# A minibinder against a Bacillota methanogen output domain

The target is a methanogen output domain-containing protein from a Bacillota bacterium, possibly just one domain of it. The site combines a helix and the loop leading into it, a glycine-rich loop, an aromatic patch and the N-terminus.

Target sequence: MASGLRRFLNSVKENMSCESYNKLIESLGYIDDKASLEKQAQYINDAISLLENTQAKKALINALQSCGTMCISNSIVETAKKLYQEAEDVNAFLQLMNEQQIGGGHLHLRNGRIIVEYHTCYCEIPKQVEKMSPVYCYCSAGWCERLFSSVFNKPVTVNKIDTILNGNDRCVFEVVYENEAME

The starting binder, 70 residues long: MTAKELFELAEKAVKAMDFEKFKALLKQLWSEHPDDEEGDAEFDELEGEFLELAKANGLQKEFNIVMQFQ

Co-folded model of the target and the binder:
Amino acid sequence: MASGLRRFLNSVKENMSCESYNKLIESLGYIDDKASLEKQAQYINDAISLLENTQAKKALINALQSCGTMCISNSIVETAKKLYQEAEDVNAFLQLMNEQQIGGGHLHLRNGRIIVEYHTCYCEIPKQVEKMSPVYCYCSAGWCERLFSSVFNKPVTVNKIDTILNGNDRCVFEVVYENEAME
Amino acid sequence: MTAKELFELAEKAVKAMDFEKFKALLKQLWSEHPDDEEGDAEFDELEGEFLELAKANGLQKEFNIVMQFQ
Repeated sequence: MASGLRRFLNSVKENMSCESYNKLIESLGYIDDKASLEKQAQYINDAISLLENTQAKKALINALQSCGTMCISNSIVETAKKLYQEAEDVNAFLQLMNEQQIGGGHLHLRNGRIIVEYHTCYCEIPKQVEKMSPVYCYCSAGWCERLFSSVFNKPVTVNKIDTILNGNDRCVFEVVYENEAME
Repeated sequence: MTAKELFELAEKAVKAMDFEKFKALLKQLWSEHPDDEEGDAEFDELEGEFLELAKANGLQKEFNIVMQFQ
């Protein structure tokens, strides 16, 4: 498995301009994939700071979300799929997920959309630096996208609503999916 | 460290009721598998063995917490 830093750099390269990637490398240099998690986290945070105040900010957000789709293990996705098969409806599915501590423990429906609430930051990368940029939280949106699109076998849209890194008491994401299943 | 060695350490940790060591070994599993098709298959098999070990010992929630966030 590629390191978290390698996944981030590959995603920047794929989703942002060559100019943005070259600016990042010229400013921050190269770092060994096997660098400590602390060094990886600091590099990612510096890269976000470098790029977030440019015209490329939207592309950076897309790159972070794309990177985040690769942060969940296949076994968790398969467990979620099994819970979906066992559940009578989406609400029951979310309660089974909460019982298994997948997705932060506070999954629920609101207005036909899945609400994902994290009452603490679960990611290891933000913990390695004094203050991680709130823009990094789009990685968690990618995580939600991978999980729910795999479960429903359809694309979903994930909206970032609130984050702890922005000073809120919890992270909140909203998953928009097609609710075609019930008859 | 080999897949076999990693799993043997996990079994020892569970037998010793050292659940922090078990969680650390799960994190190590995630970080160390090879980045190719053969390594991905070996990782999936080993991850499945860790899941079954966790289920047998009432640790499935701990497995889920660790493995869902890299």

All structures and binding effects here are predictions; nothing has been measured.

## The binder's loop and C-terminus

The first step, D35Y with Q70V, leaves predicted affinity essentially unchanged. The binder's Asp35 only grazes target Met1, whereas tyrosine lies against Met1, Ala2 and Arg6. Val70 trades faint contact with target Arg7 and Cys71 for Met1. The added surface brings no evident benefit, and the starting design remains the incumbent.

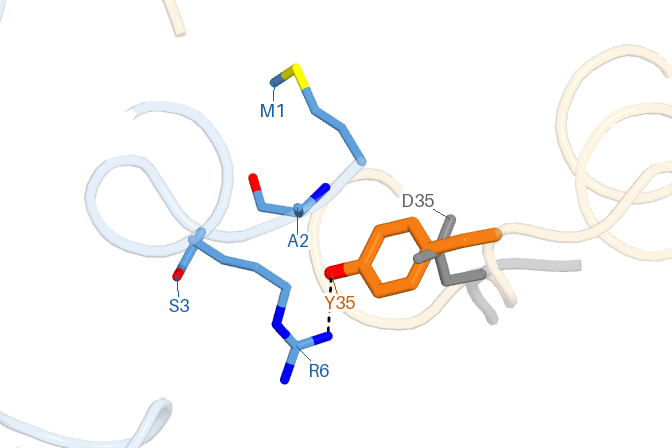
D35Y near target Met1, Ala2 and Arg6, with the old side chain gray, the new orange and target residues blue. Dashes in these pictures mark polar contacts in a single prediction; the text counts only contacts that most of the models share.

With Q68D and Q70V, predicted affinity decreases. Gln68, in binder helix 4, touches target Ile76, Ile102 and Trp143, hydrogen-bonds to the backbone of Gln101 and Gly103, and bonds through its own backbone to Trp143. The variant cannot be placed reliably. Since Val70 was tolerated before, suspicion falls on aspartate, which is shorter and cannot donate hydrogen bonds.

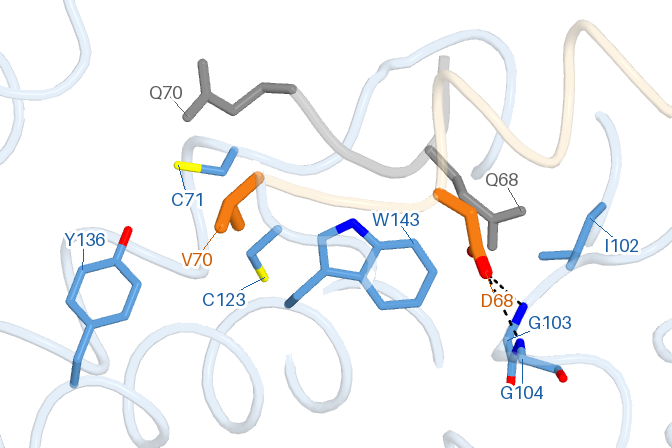
Q68D and Q70V, with target Cys71, Ile102, Gly103 and Trp143.

## Helix 4 and its flanks

Combining W30Y, F63W, M67Q and F69D is expected to reduce affinity sharply. In the incumbent, Trp30 meets target Ile72 and Ser73, Phe63 and Met67 cover target Ile76, and Phe69 sits against target Tyr118, Tyr122 and Trp143. No credible complex emerges. Polar groups replacing nonpolar contacts are a plausible cause, though no single replacement can be blamed.

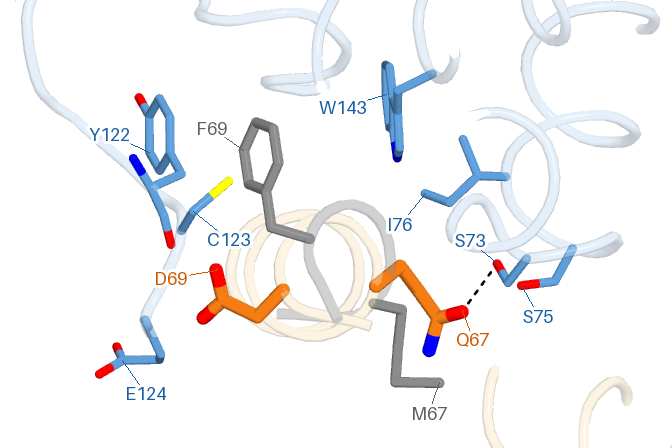
F69D and M67Q, with target Ser73, Ile76, Tyr122 and Trp143.

Predicted affinity also decreases steeply for E47D, N64L, I65A and M67P, with no dependable pose. Binder Glu47, in helix 3, hydrogen-bonds to target Ser73 and Ser75, Asn64 bonds to Gln100, and Ile65 rests on Gln101. Aspartate and alanine have less reach, leucine loses the polar amide, and proline probably disturbs helix 4.

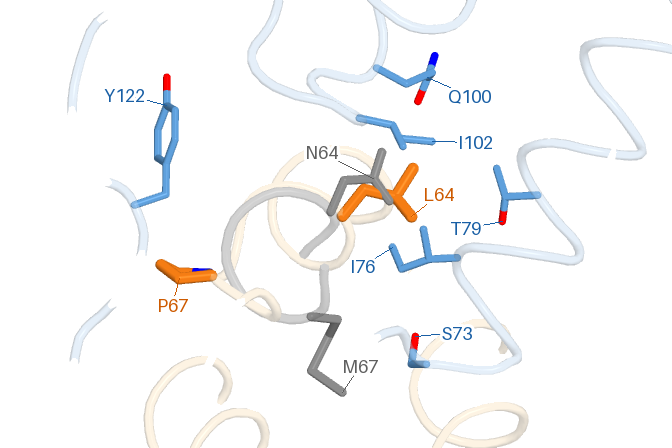
N64L and M67P, with target Ser73, Ile76, Gln100 and Ile102.

K61R with Q70A makes little difference to predicted affinity. Where Lys61 leans on target Gln101, arginine meets Gln100 and bonds to the Glu99 backbone; Ala70 stays marginal. Elsewhere, binder His33 and Asp44 gain hydrogen bonds while Trp30 and Met67 lose some packing. These shifts may cancel, and the incumbent stays.

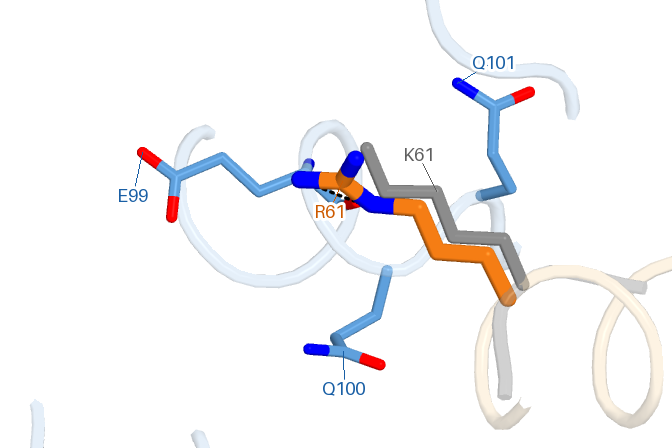
K61R beside target Glu99, Gln100 and Gln101.

Predicted affinity again holds level with W30H and D35L. The smaller histidine, in helix 2, gives up target Ile72 and Ser73 and just brushes Cys71, while Leu35 reaches target Arg6 and Arg7. Either tryptophan contributes little or leucine compensates. Neither replacement is kept.

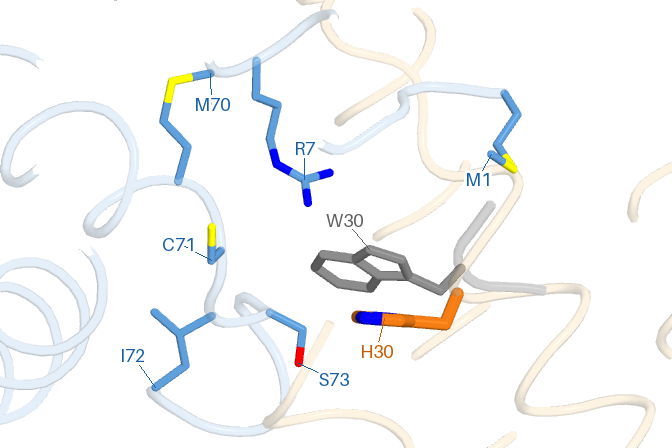
W30H, with target Cys71, Ile72 and Ser73.

The pair P34L and N64M is expected to reduce affinity. Binder Pro34 has no stable partner, but Asn64 nestles against target Ile76 and Ile102 while bonding to both the side chain and backbone of Gln100. The variant's pose is uncertain. Methionine cannot reproduce those bonds, although losing proline could also loosen the binder's loop.

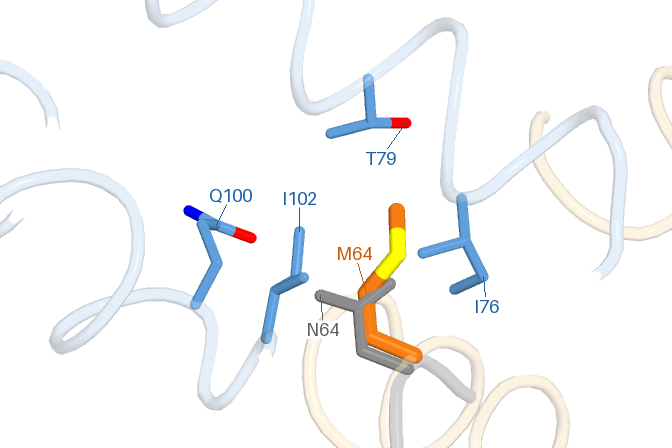
N64M among target Ile76, Gln100 and Ile102.

A large decrease in predicted affinity follows H33F, Q60L, F63Q and Q70N. Binder His33, Gln60 and Gln70 only skim the target, whereas Phe63 lies across target Ser75 and Ile76. With no trustworthy pose to inspect, I can only infer that a polar amide substitutes poorly for that ring.

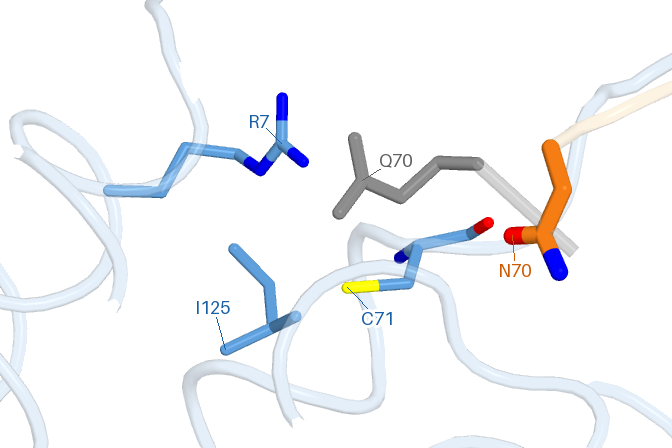
Q70N laid onto the earlier pose, with target Arg7 and Cys71.

Together, K61H, F63W, I65L and Q68K are expected to reduce affinity greatly, and the model finds no firm placement. All lie in helix 4, where Lys61 and Ile65 flank target Gln101. Tryptophan may be too bulky over target Ser75 and Ile76, and lysine swaps Gln68's neutral amide for a charge beside the glycine-rich loop.

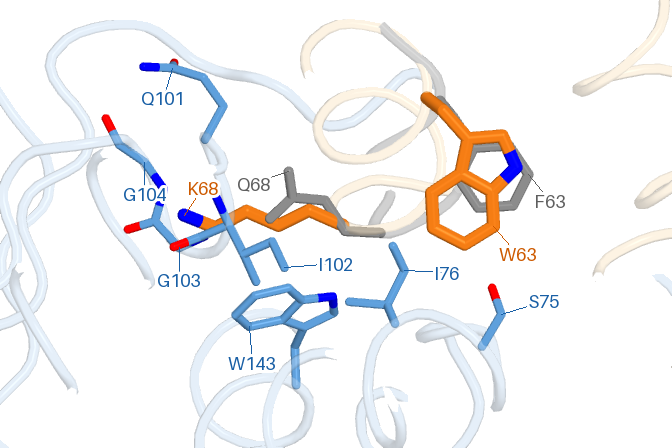
Q68K and F63W laid onto the earlier pose, with target Ile76, Gln101, Gly103 and Trp143.

For H33F, F63M, Q68E and F69W, predicted affinity decreases markedly. Apart from peripheral His33, these positions make substantial contacts, and the variant has no clear pose. Glutamate matches glutamine's shape but cannot donate to target backbone carbonyls. Methionine lacks Phe63's flat face, and Trp69 may crowd the target's aromatic patch.

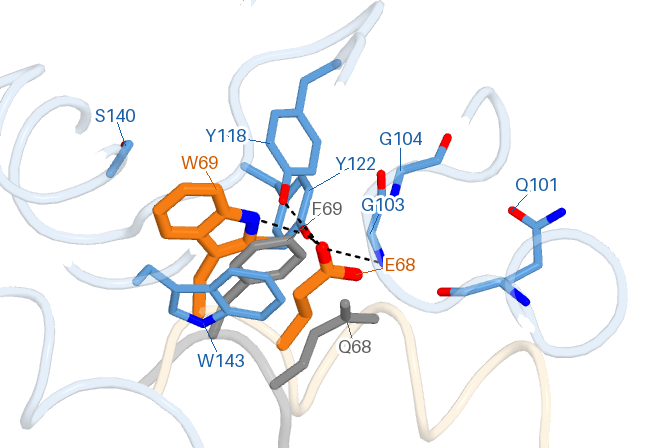
Q68E and F69W, with target Gln101, Gly103, Tyr122 and Trp143.

Next, F63R with I65D is expected to reduce affinity severely. Both put charges where nonpolar side chains met the target, at Ser75 and Ile76 for the first and Gln101 for the second. Stripping water from those charges would be costly, which may explain the lack of a convincing complex.

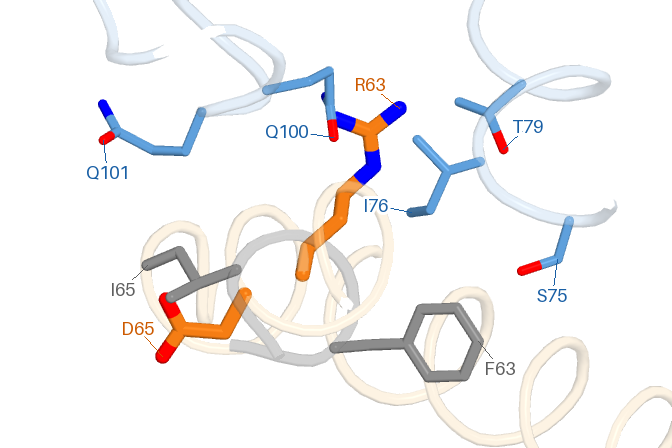
F63R and I65D laid onto the earlier pose, with target Ser75, Ile76 and Gln101.

## Helix 3 and the adjoining contacts

Predicted affinity decreases with H33Y, E47T, Q60S and M67T, and the pose becomes unreliable. His33 and Gln60 are fringe contacts. Threonine, however, is probably too short to replace either Glu47's bonds to target Ser73 and Ser75 or Met67's contact with Ser73 and Ile76.

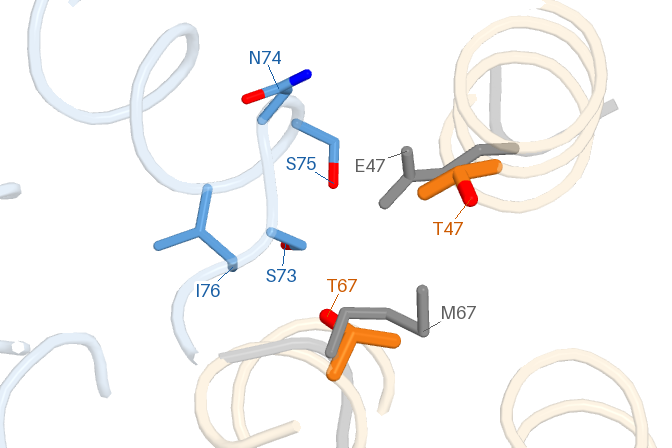
M67T and E47T, with target Ser73, Ser75 and Ile76.

Pairing E47T with N64Q produces a large decrease in predicted affinity, again without a settled pose. Besides removing the carboxylate facing the target serines, it lengthens the amide that bonds to target Gln100. Position 64 may need asparagine's exact reach, but the two effects cannot be separated.

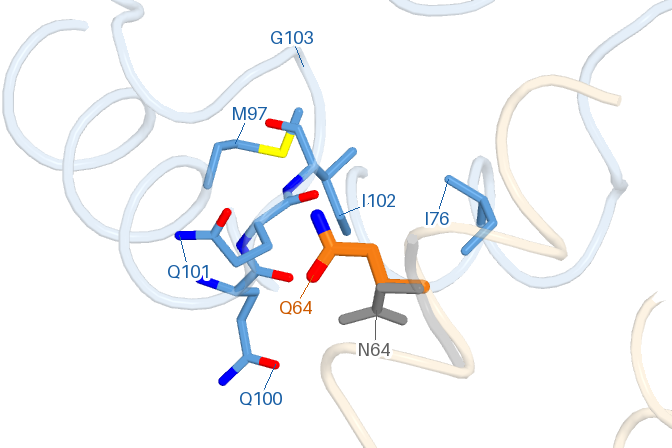
N64Q laid onto the earlier pose, with target Ile76, Gln100 and Ile102.

## Helices 2 and 3 and the aromatic patch

With S31V and E38A, predicted affinity increases greatly. Ser31, in helix 2, has no lasting contact, while valine leans on target Lys34. Position 38 touches nothing consistently either way, though alanine may stabilize helix 3 by thinning a cluster of acidic residues. Binder Asp40 gains a bond to the target's Met1 backbone, Pro34 meets Arg6 and Gln60 meets Gln100, while Trp30 leaves Ile72 and Ser73 and Phe63 slips off Ile76. The contacts do not fully explain so large a gain. Both replacements pass into the new incumbent.

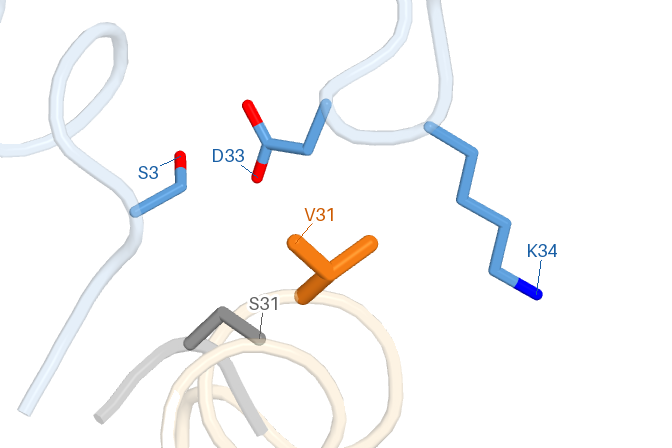
S31V with the old binder laid onto the new pose, near target Asp33 and Lys34.

On that background, K55R, I65E, Q68R and F69L are expected to reduce affinity drastically, and no reliable pose results. Arg55 preserves the positive charge near target Lys82. Glu65 and Arg68 bring charges to the target's Gln101 loop, and Leu69 removes the ring facing Tyr122 and Trp143. Any of these could contribute, and all are dropped.

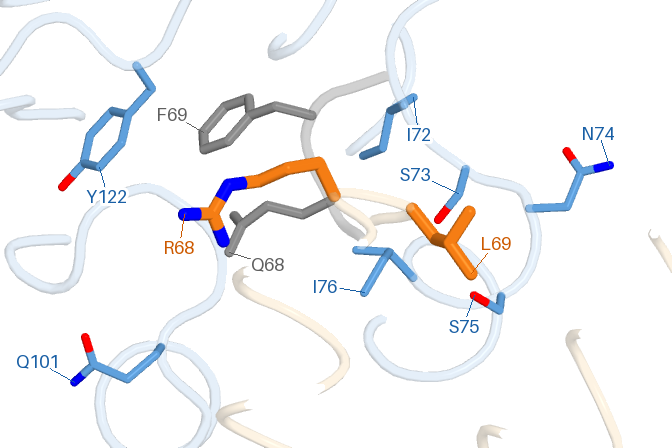
Q68R and F69L laid onto the earlier pose, with target Ile76, Gln101 and Tyr122.

The set F22Y, L29G, G39A and F69H is expected to enhance affinity. Histidine gives up phenylalanine's contact with target Tyr118 but keeps Tyr122 and Trp143 and adds a hydrogen bond to Trp143. Binder Val31 also reaches target Asp33, while Pro34 leaves Arg6. The other replacements make no persistent contact and may act through the fold, so histidine cannot take sole credit. All are kept.

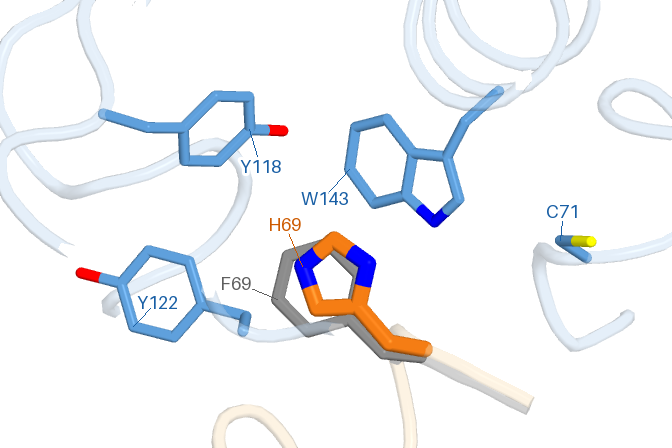
F69H among target Tyr118, Tyr122 and Trp143.

## What the site favors

The best design carries F22Y, L29G, S31V, E38A, G39A and F69H. Its interface is modelled with confidence, and its predicted affinity is far above the start's.

Final sequence: MTAKELFELAEKAVKAMDFEKYKALLKQGWVEHPDDEAADAEFDELEGEFLELAKANGLQKEFNIVMQHQ

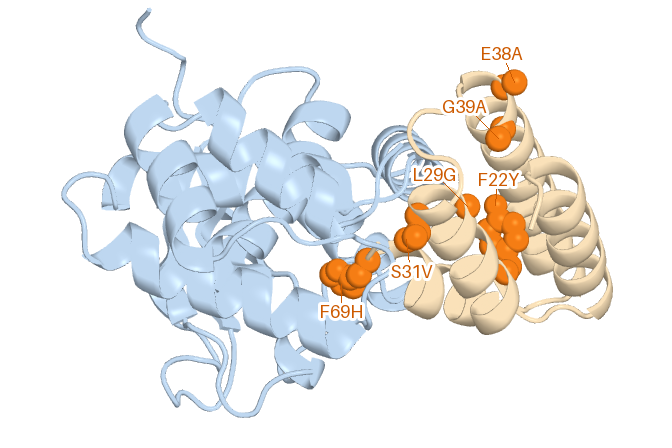
The final complex, target pale blue and binder pale orange, with side chains that differ from the start as orange spheres.

The predictions favor keeping the core of binder helix 4: Phe63 over target Ser75 and Ile76, Asn64 bonded to Gln100, nonpolar Ile65 against Gln101, and Gln68's neutral amide at the glycine-rich loop. They also favor retaining Met67 and a long carboxylate at 47 for target Ser75. Position 69 appears to suit a modest aromatic ring, perhaps best one that can hydrogen-bond to target Trp143, and position 31 a small nonpolar group facing target Asp33 and Lys34.

Binder positions 30, 35, 61 and 70 look more permissive. The changes to avoid are charges at 63, 65, 68 or 69, longer side chains at 64, shorter ones at 47, and proline within helix 4, bearing in mind that each was tested only alongside other replacements.